Mutating a minibinder against an acyl-CoA thioesterase

The target is an acyl-CoA thioesterase from Planctomycetota.

Target sequence: MPAVFFWEHTVQDSEIDGQDHANNVAYVEWLQAAAVAHSAAQGWPGSRYREVGHGWVVRRHTIEYLQPAHAGDEIVVRTWVSTMKRVTSVRQYEVIRPSDGAVLAKAETLWAFIDYAARQPRRILPEVVGSFELVETRPDTF

Starting binder sequence: MEPLYNIPYGTRVEITFPQNEDFFDPIMKYLESISKSSSSEKELRKEFILVQLKQAKIRITPLN

Co-folded model of the target and the binder:
């Protein structure tokens, strides 16, 4: 499980829509926050990507919205990298509420590695590839 | 935000982003803004996500 990252969050009142649950955009924010935190923990914070002039740009999110989240819920985003190809990577996510074991969402993101100045896909830097362990099979639920 | 507004639970949402210069220009501005600010990076990211979603194509299907 060392390649699987856990990001903790308490659902905020500001994330709640008029139907008393977290708005659907909040889930996207949680996914991206978890991805950024995992990358930083592996030695690749946003500042390092900016220093090398290369970084990840989203091509696609696929999100299964399974259950609502409510203000004050303690949630965990469990995330891992499932593939790294020449210029793309797929990241997987599960949004979980540990108090009752509910899976609130499952998701994946297709990322493209971009040379910022050229605005073109580029081969993922070897030092980036080497900083992440891939999890090719979805890990057991925690 | 209209595209993700009122999505029923039990659905799969596929959000596809363009790969053109109009999509990259906001990315460059965002990267510049977070390099200049030490505060509210979370709020800057939230605003950036909304900008990206405005350019996305959304496909919604039921889970079964």
């Amino acid at each position: 499980m060392p390649a699987v990252f856990f990001w903790e969050h308490t659902v905020q009142d500001s994330e709640i829509d008029g139907q008393d649950h977290a708005n659907n955009v909040a889930y996207v924010e949680w996914l991206q926050a978890a991805a950024v935190a995992h990358s930083a923990a592996q030695g690749w914070p946003g500042s390092r990507y900016r220093e090398v002039g290369h970084g990840w740009v989203v091509r696609r999110h696929t999100i299964e919205y399974l259950q609502p989240a409510h203000a004050g819920d303690e949630i965990v985003v469990r995330t891992w990298v499932s593939t790294m190809k020449r210029v793309t990577s797929v990241r997987q996510y599960e949004v979980i509420r540990p108090s009752d074991g509910a899976v609130l969402a499952k998701a994946e993101t297709l990322w493209a590695f971009i040379d910022y100045a050229a605005r073109q896909p580029r081969r993922i830097l070897p030092e980036v590839v080497g900083s992440f362990e891939l999890v090719e099979t979805r890990p057991d639920t925690f | 935000m209209e595209p993700l507004y009122n999505i029923p639970y039990g659905t799969r949402v596929e959000i596809t982003f363009p790969q053109n210069e109009d999509f990259f220009d906001p990315i460059m501005k965002y990267l510049e803004s977070i390099s200049k600010s030490s505060s509210s990076e979370k709020e800057l990211r939230k605003e950036f996500i909304l900008v990206q979603l405005k350019q996305a194509k959304i496909r919604i299907t039921p889970l079964n």

The structures and binding effects described here may be plausible, but all are predicted rather than measured.

1. True or false: compared with the parent sequence, for now the starting binder, Q19->L/I34->V changes binding very little. True, according to the prediction. In the binder's loop, L19 gives up the hydrogen bond Q19 makes to the backbone of target V58 but still lies against target R59. In the first helix, V34 touches target R50 as I34 does. The preserved packing may be enough, and the parent stays.

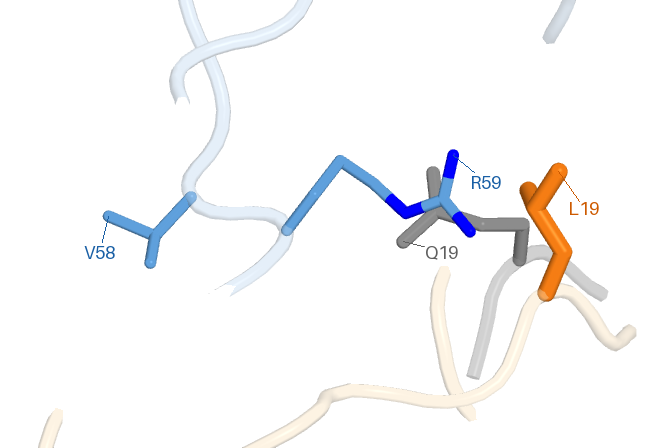
Q19->L beside target V58 and R59, with the old side chain gray, the new one orange and target residues blue. Here and below, any dashes link polar atoms that lie close in one sampled model; the text follows the consensus of the predictions, so the two can differ.

2. Does T16->D/Q19->L/F24->W leave the binder holding the target better or worse than the parent sequence? Better, as modelled. On the binder's strand, T16 only grazes target R59 and R60, whereas D16 forms a salt bridge with R60. L19 again trades its hydrogen bond away. In the first helix, the larger W24 leaves target V57, keeps I114 and R119, and reaches Q120, while binder D25 loses its salt bridge to R119. The new charge pair and broader ring are plausible contributors, though neither is tested alone. This mutant becomes the parent.

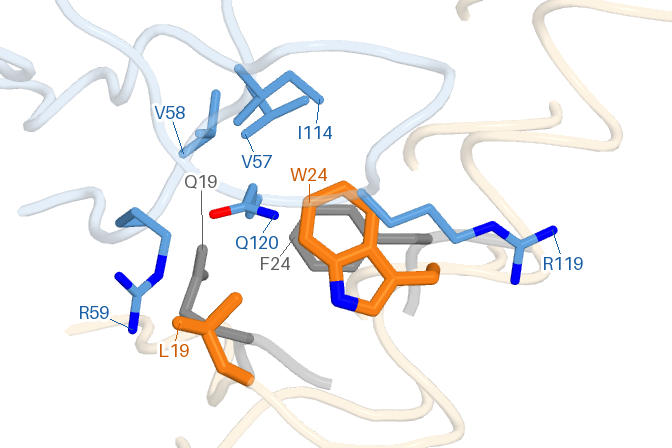
F24->W and Q19->L with target V57, V58, R59, I114, R119 and Q120.

3. How does L31->A/I49->R change affinity for the target? It probably lowers it greatly. Binder L31, in the first helix, rests on target R50 and Y116, which alanine no longer reaches. I49, in the second helix, covers target V28, E29 and Q32, but arginine retains only Q32. Both helices thus lose nonpolar packing, a likely reason for the drop.

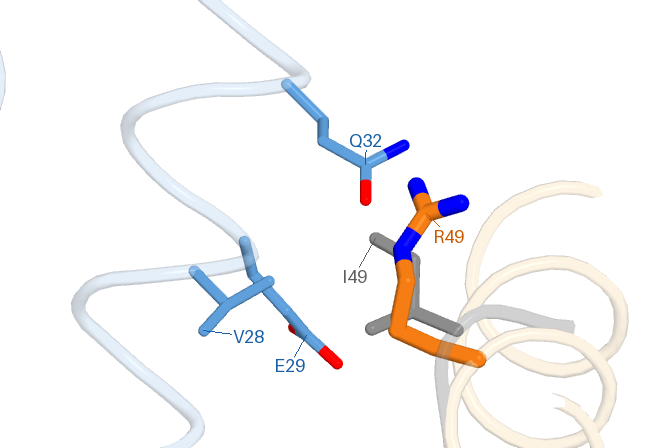
I49->R near target V28, E29 and Q32.

4. True or false: relative to the parent sequence, R12->L/E41->D makes little difference to binding. False; predicted binding deteriorates. R12, on the binder's strand, lies against target T62 and pairs with E64, while leucine keeps only T62. In the second helix, shortening E41 to aspartate breaks its salt bridge to target R50. Either lost charge pair could be responsible.

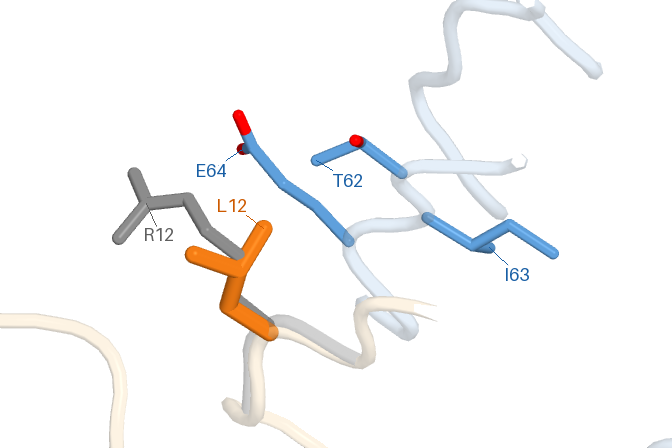
R12->L beside target T62, I63 and E64.

5. Is binding better or worse with L19->V/I49->R than with the parent sequence? Worse, by prediction. Binder V19 still touches target R59, but R49 again loses target V28 and E29. That points to position 49, where a long, charged side chain seems a poor substitute for compact isoleucine, even with an acidic target residue nearby.

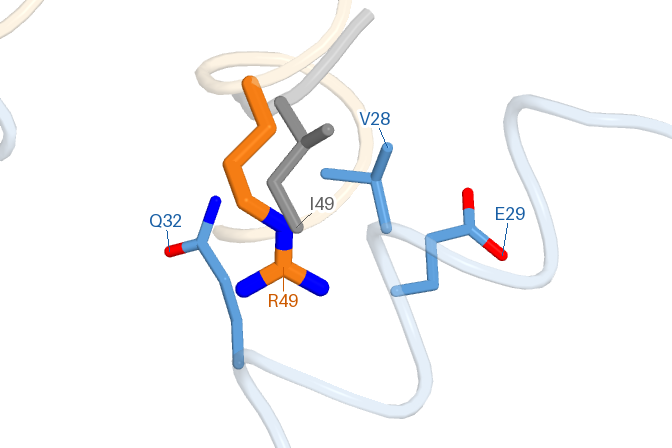
I49->R with target V28, E29 and Q32.

6. What does G10->T/F17->D do to affinity? It probably weakens it sharply. Both positions on the binder's strand keep their backbone hydrogen bonds, 10 with target Y65 and 17 with target R59. However, the ring of F17 sits against target V58, R59 and H61, and aspartate loses all of that packing. Backbone pairing alone appears insufficient, although T10 may share the blame.

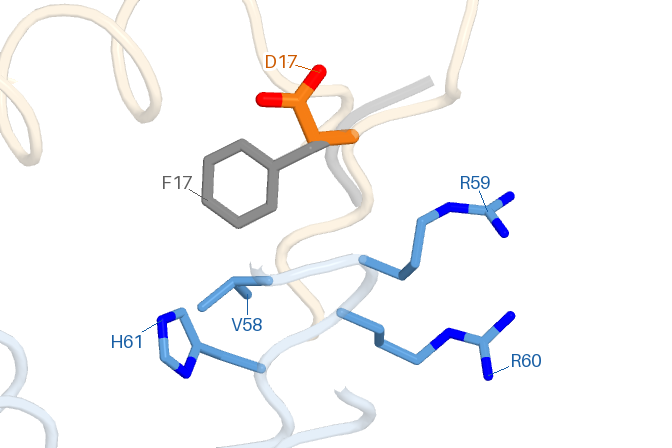
F17->D against target V58, R59, R60 and H61.

7. True or false: L19->V/E41->Q binds much as the parent sequence does. True, in the model, so the parent is unchanged. Binder V19 maintains contact with target R59, and neutral Q41 loses the salt bridge to target R50. Since both are tolerated here, I49->R becomes the likelier cause in mutant 5, and R12->L in mutant 4.

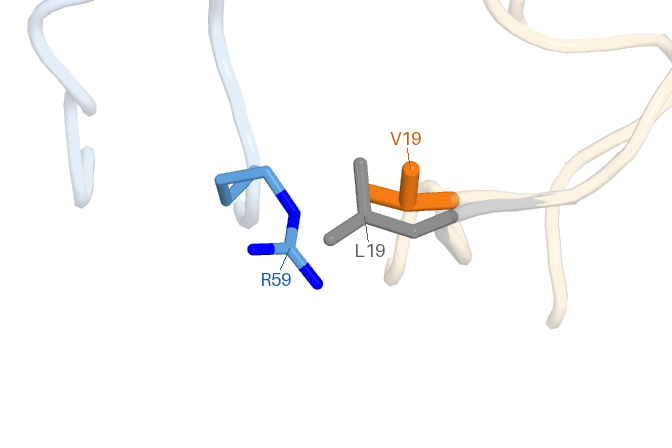
L19->V next to target R59.

8. Tell me whether Y5->R/F48->L binds better or worse than the parent sequence. Better, as computed. Neither position 5, in the binder's opening loop, nor 48, in its second helix, makes lasting contact with the target before or after mutation. The contacts therefore do not explain the gain, which might arise within the binder's own fold. This mutant is the new parent.

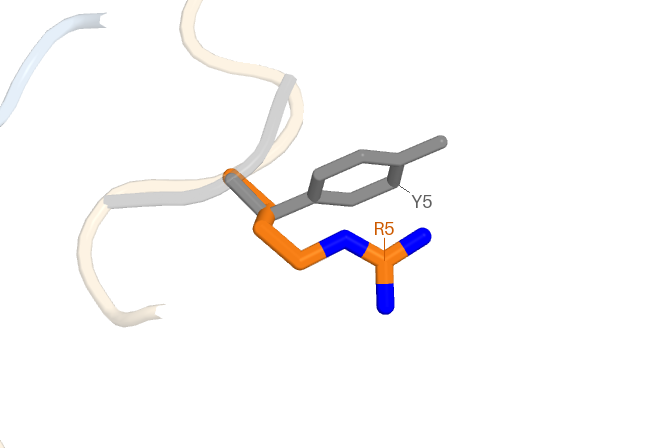
Y5->R, with no target residue close enough to be drawn.

9. How does T11->S/F17->Y/D22->E affect affinity? It probably leaves it unchanged. On the binder's strand, S11 preserves the backbone pairing with target Y65, and Y17 covers target V58, R59 and H61 just as phenylalanine does. Position 22, in the first helix, stays off the interface. Keeping an aromatic ring at 17 seems to suffice, and the parent stays.

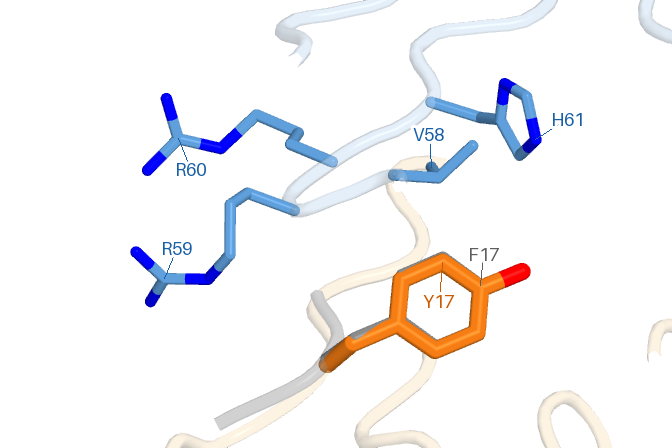
F17->Y beside target V58, R59, R60 and H61.

10. True or false: L19->E/F23->L hardly alters the binding of the parent sequence. False; binding is predicted to decline. Binder E19 adds a salt bridge to target R59, and binder E21 and D25 pair with target R119. But F23, in the first helix, lies against target V57 and R59, contacts that L23 cannot hold, and binder F17 loses a backbone hydrogen bond to R59. Exposed charge pairs apparently fail to make up for the missing ring.

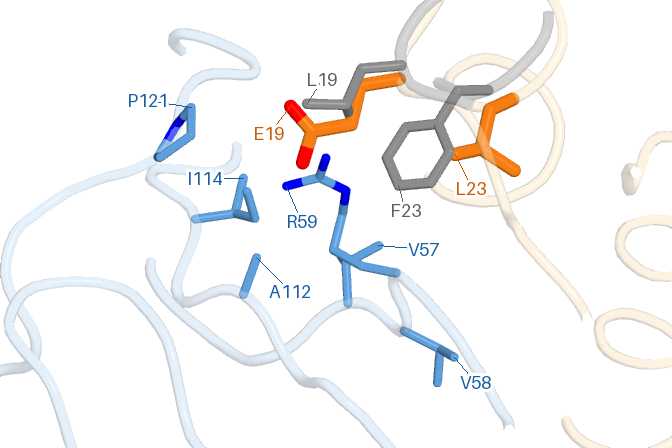
L19->E and F23->L with target V57, V58, R59, A112, I114 and P121.

11. Does F17->D/E41->H/R45->K bind better or worse than the parent sequence? Much worse, the model suggests. Binder D17 again loses the packing on target V58, R59 and H61. In the second helix, H41 drops the salt bridge to target R50, and K45 shifts from target V36 to a hydrogen bond with Q32. F17->D is shared with mutant 6, which also falls steeply, making it the leading suspect.

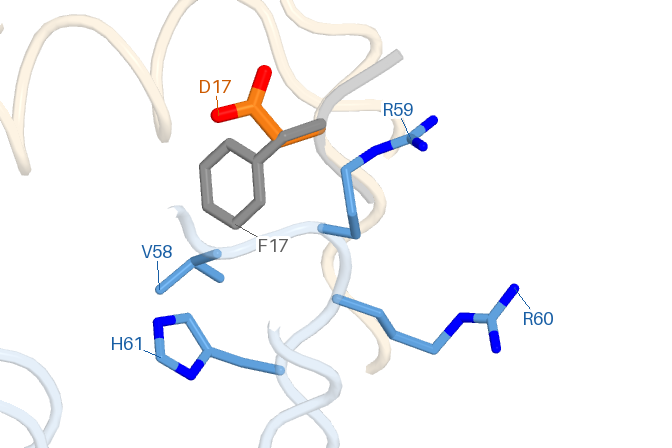
F17->D near target V58, R59, R60 and H61.

12. How does affinity respond to I7->V/F17->Y/S37->G? It probably stays about level. In the binder's opening loop, I7 merely brushes target N24 and Y65, while V7 settles against Y65. Binder Y17 preserves the ring's contacts, and position 37, between the helices, has no steady partner either way. The small gain in packing brings no evident benefit, so the parent stands.

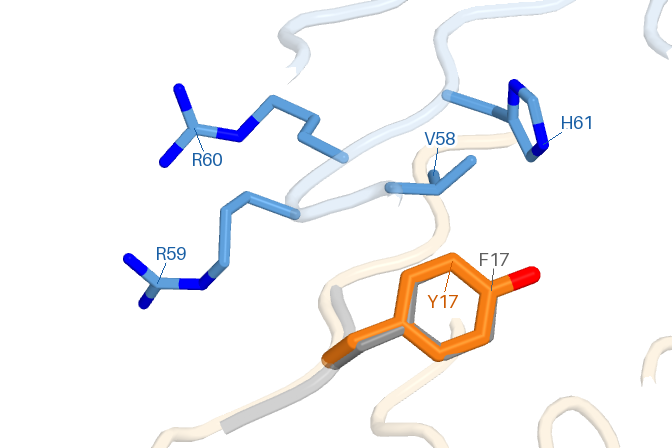
F17->Y with target V58, R59, R60 and H61.

13. True or false: I7->L/L50->M/L63->Y leaves binding close to that of the parent sequence. False; modelled binding weakens. Binder L7 gains packing on target Y65, and M50, in the second helix, keeps target V25. Near the binder's end, Y63 adds target L66 to the existing contact with E64. These contacts do not account for the decline, and no single mutation can be blamed.

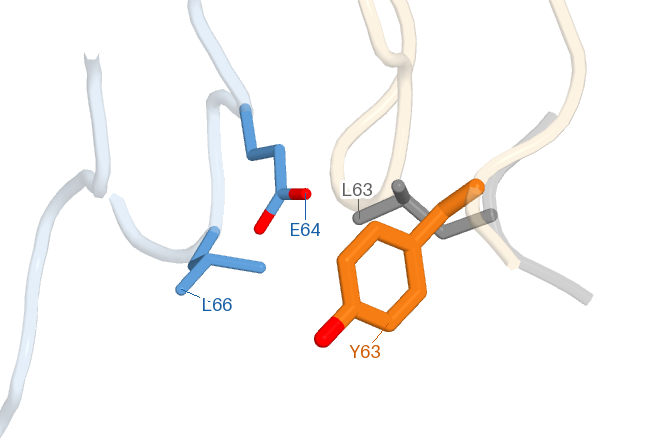
L63->Y beside target E64 and L66.

14. Tell me whether Y9->F/K46->G/L63->I improves or worsens binding relative to the parent sequence. Neither; predicted binding looks about equal. In the binder's opening loop, F9 lacks tyrosine's hydrogen bond to target H21 but still nestles against H21, Y65, L66, Q67 and P68. G46, in the second helix, nearly loses touch with target E29, and I63 keeps target E64. The hydroxyl at 9 thus seems dispensable. The parent is retained.

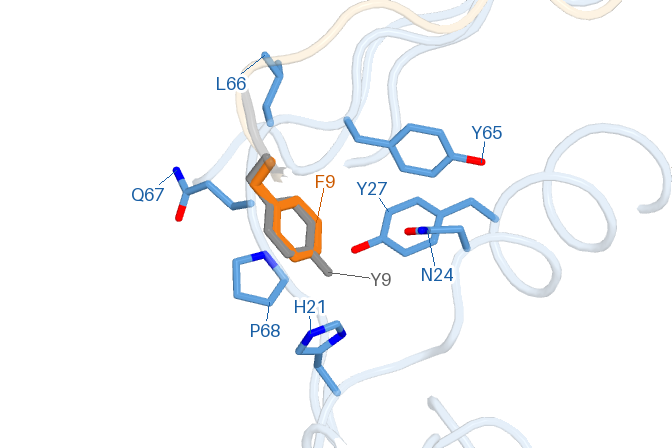
Y9->F among target H21, N24, Y27, Y65, L66, Q67 and P68.

15. How does T11->M/V13->Y/I49->Y change affinity? It probably reduces it severely. On the binder's strand, M11 and Y13 keep their backbone bonds to target Y65 and I63, respectively. Binder Y49 holds target V28 but exchanges E29 and Q32 for packing and a hydrogen bond with H61. Meanwhile, binder F17 loses target H61, L53 loses target V25, and Y9 loses its hydrogen bond to target H21. The bulkier side chains may together crowd their neighbors out of place.

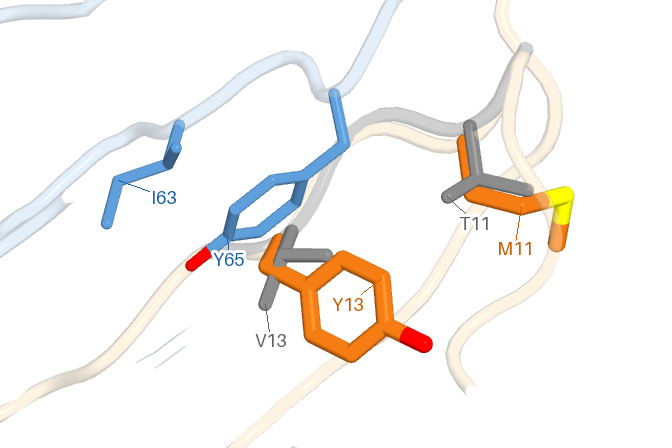
V13->Y and T11->M beside target I63 and Y65.

16. True or false: compared with the parent sequence, F17->Y/L44->A changes binding very little. True, as predicted. Binder Y17 once more reproduces phenylalanine's packing on target V58, R59 and H61, and position 44, in the second helix, has no stable target contact with either side chain. The interface is essentially preserved, and the parent stays.

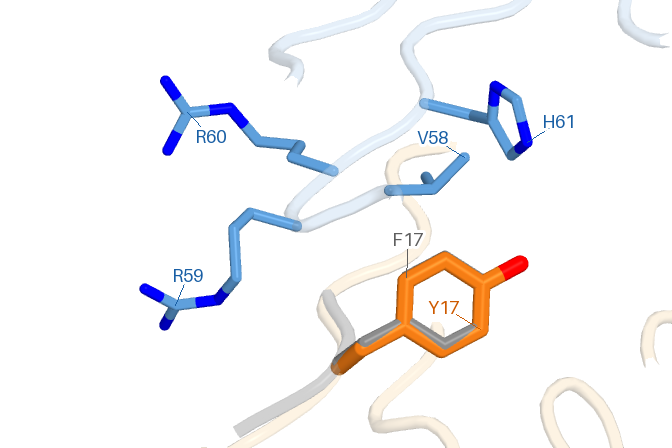
F17->Y against target V58, R59, R60 and H61.

The best design overall is mutant 8, which carries Y5->R/T16->D/Q19->L/F24->W/F48->L. It is predicted to bind far better than the starting binder, with a confidently modelled interface.

Final binder sequence: MEPLRNIPYGTRVEIDFPLNEDFWDPIMKYLESISKSSSSEKELRKELILVQLKQAKIRITPLN

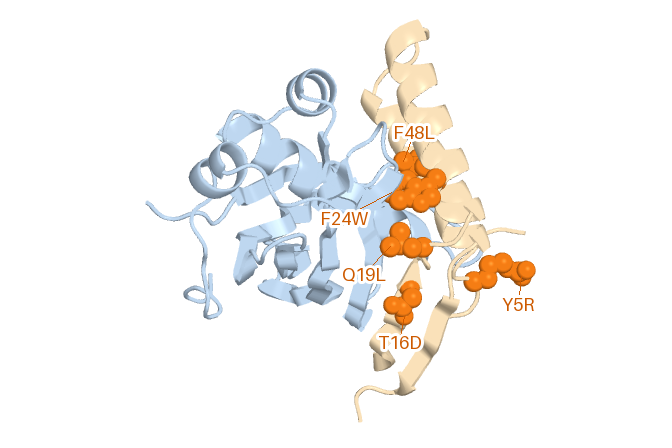
The whole final complex, with the target pale blue, the binder pale orange and side chains that differ from the start as orange spheres.

The predictions favor a binder strand that pairs its backbone with target R59, H61, I63 and Y65 and presents an aromatic ring, phenylalanine or tyrosine, at position 17. Along that strand, they favor an acid at 16 facing target R60 and arginine at 12 beside target E64, although the latter's salt bridge is absent from the final model. Either aromatic ring also serves at binder position 9, against the target loop from L66 to P68.

On the binder's helices, the predictions favor largely nonpolar side chains: F23 against target V57 and R59, W24 against target I114, R119 and Q120, L31 against target R50 and Y116, and I49 against target V28, E29 and Q32. Binder position 19 accepts leucine or valine, and the salt bridge from 41 appears optional. With the caution that every mutation is tested in combination, the predictions argue against aspartate at 17, arginine at 49, smaller side chains at 23 or 31, and added bulk at 11, 13 and 49 together.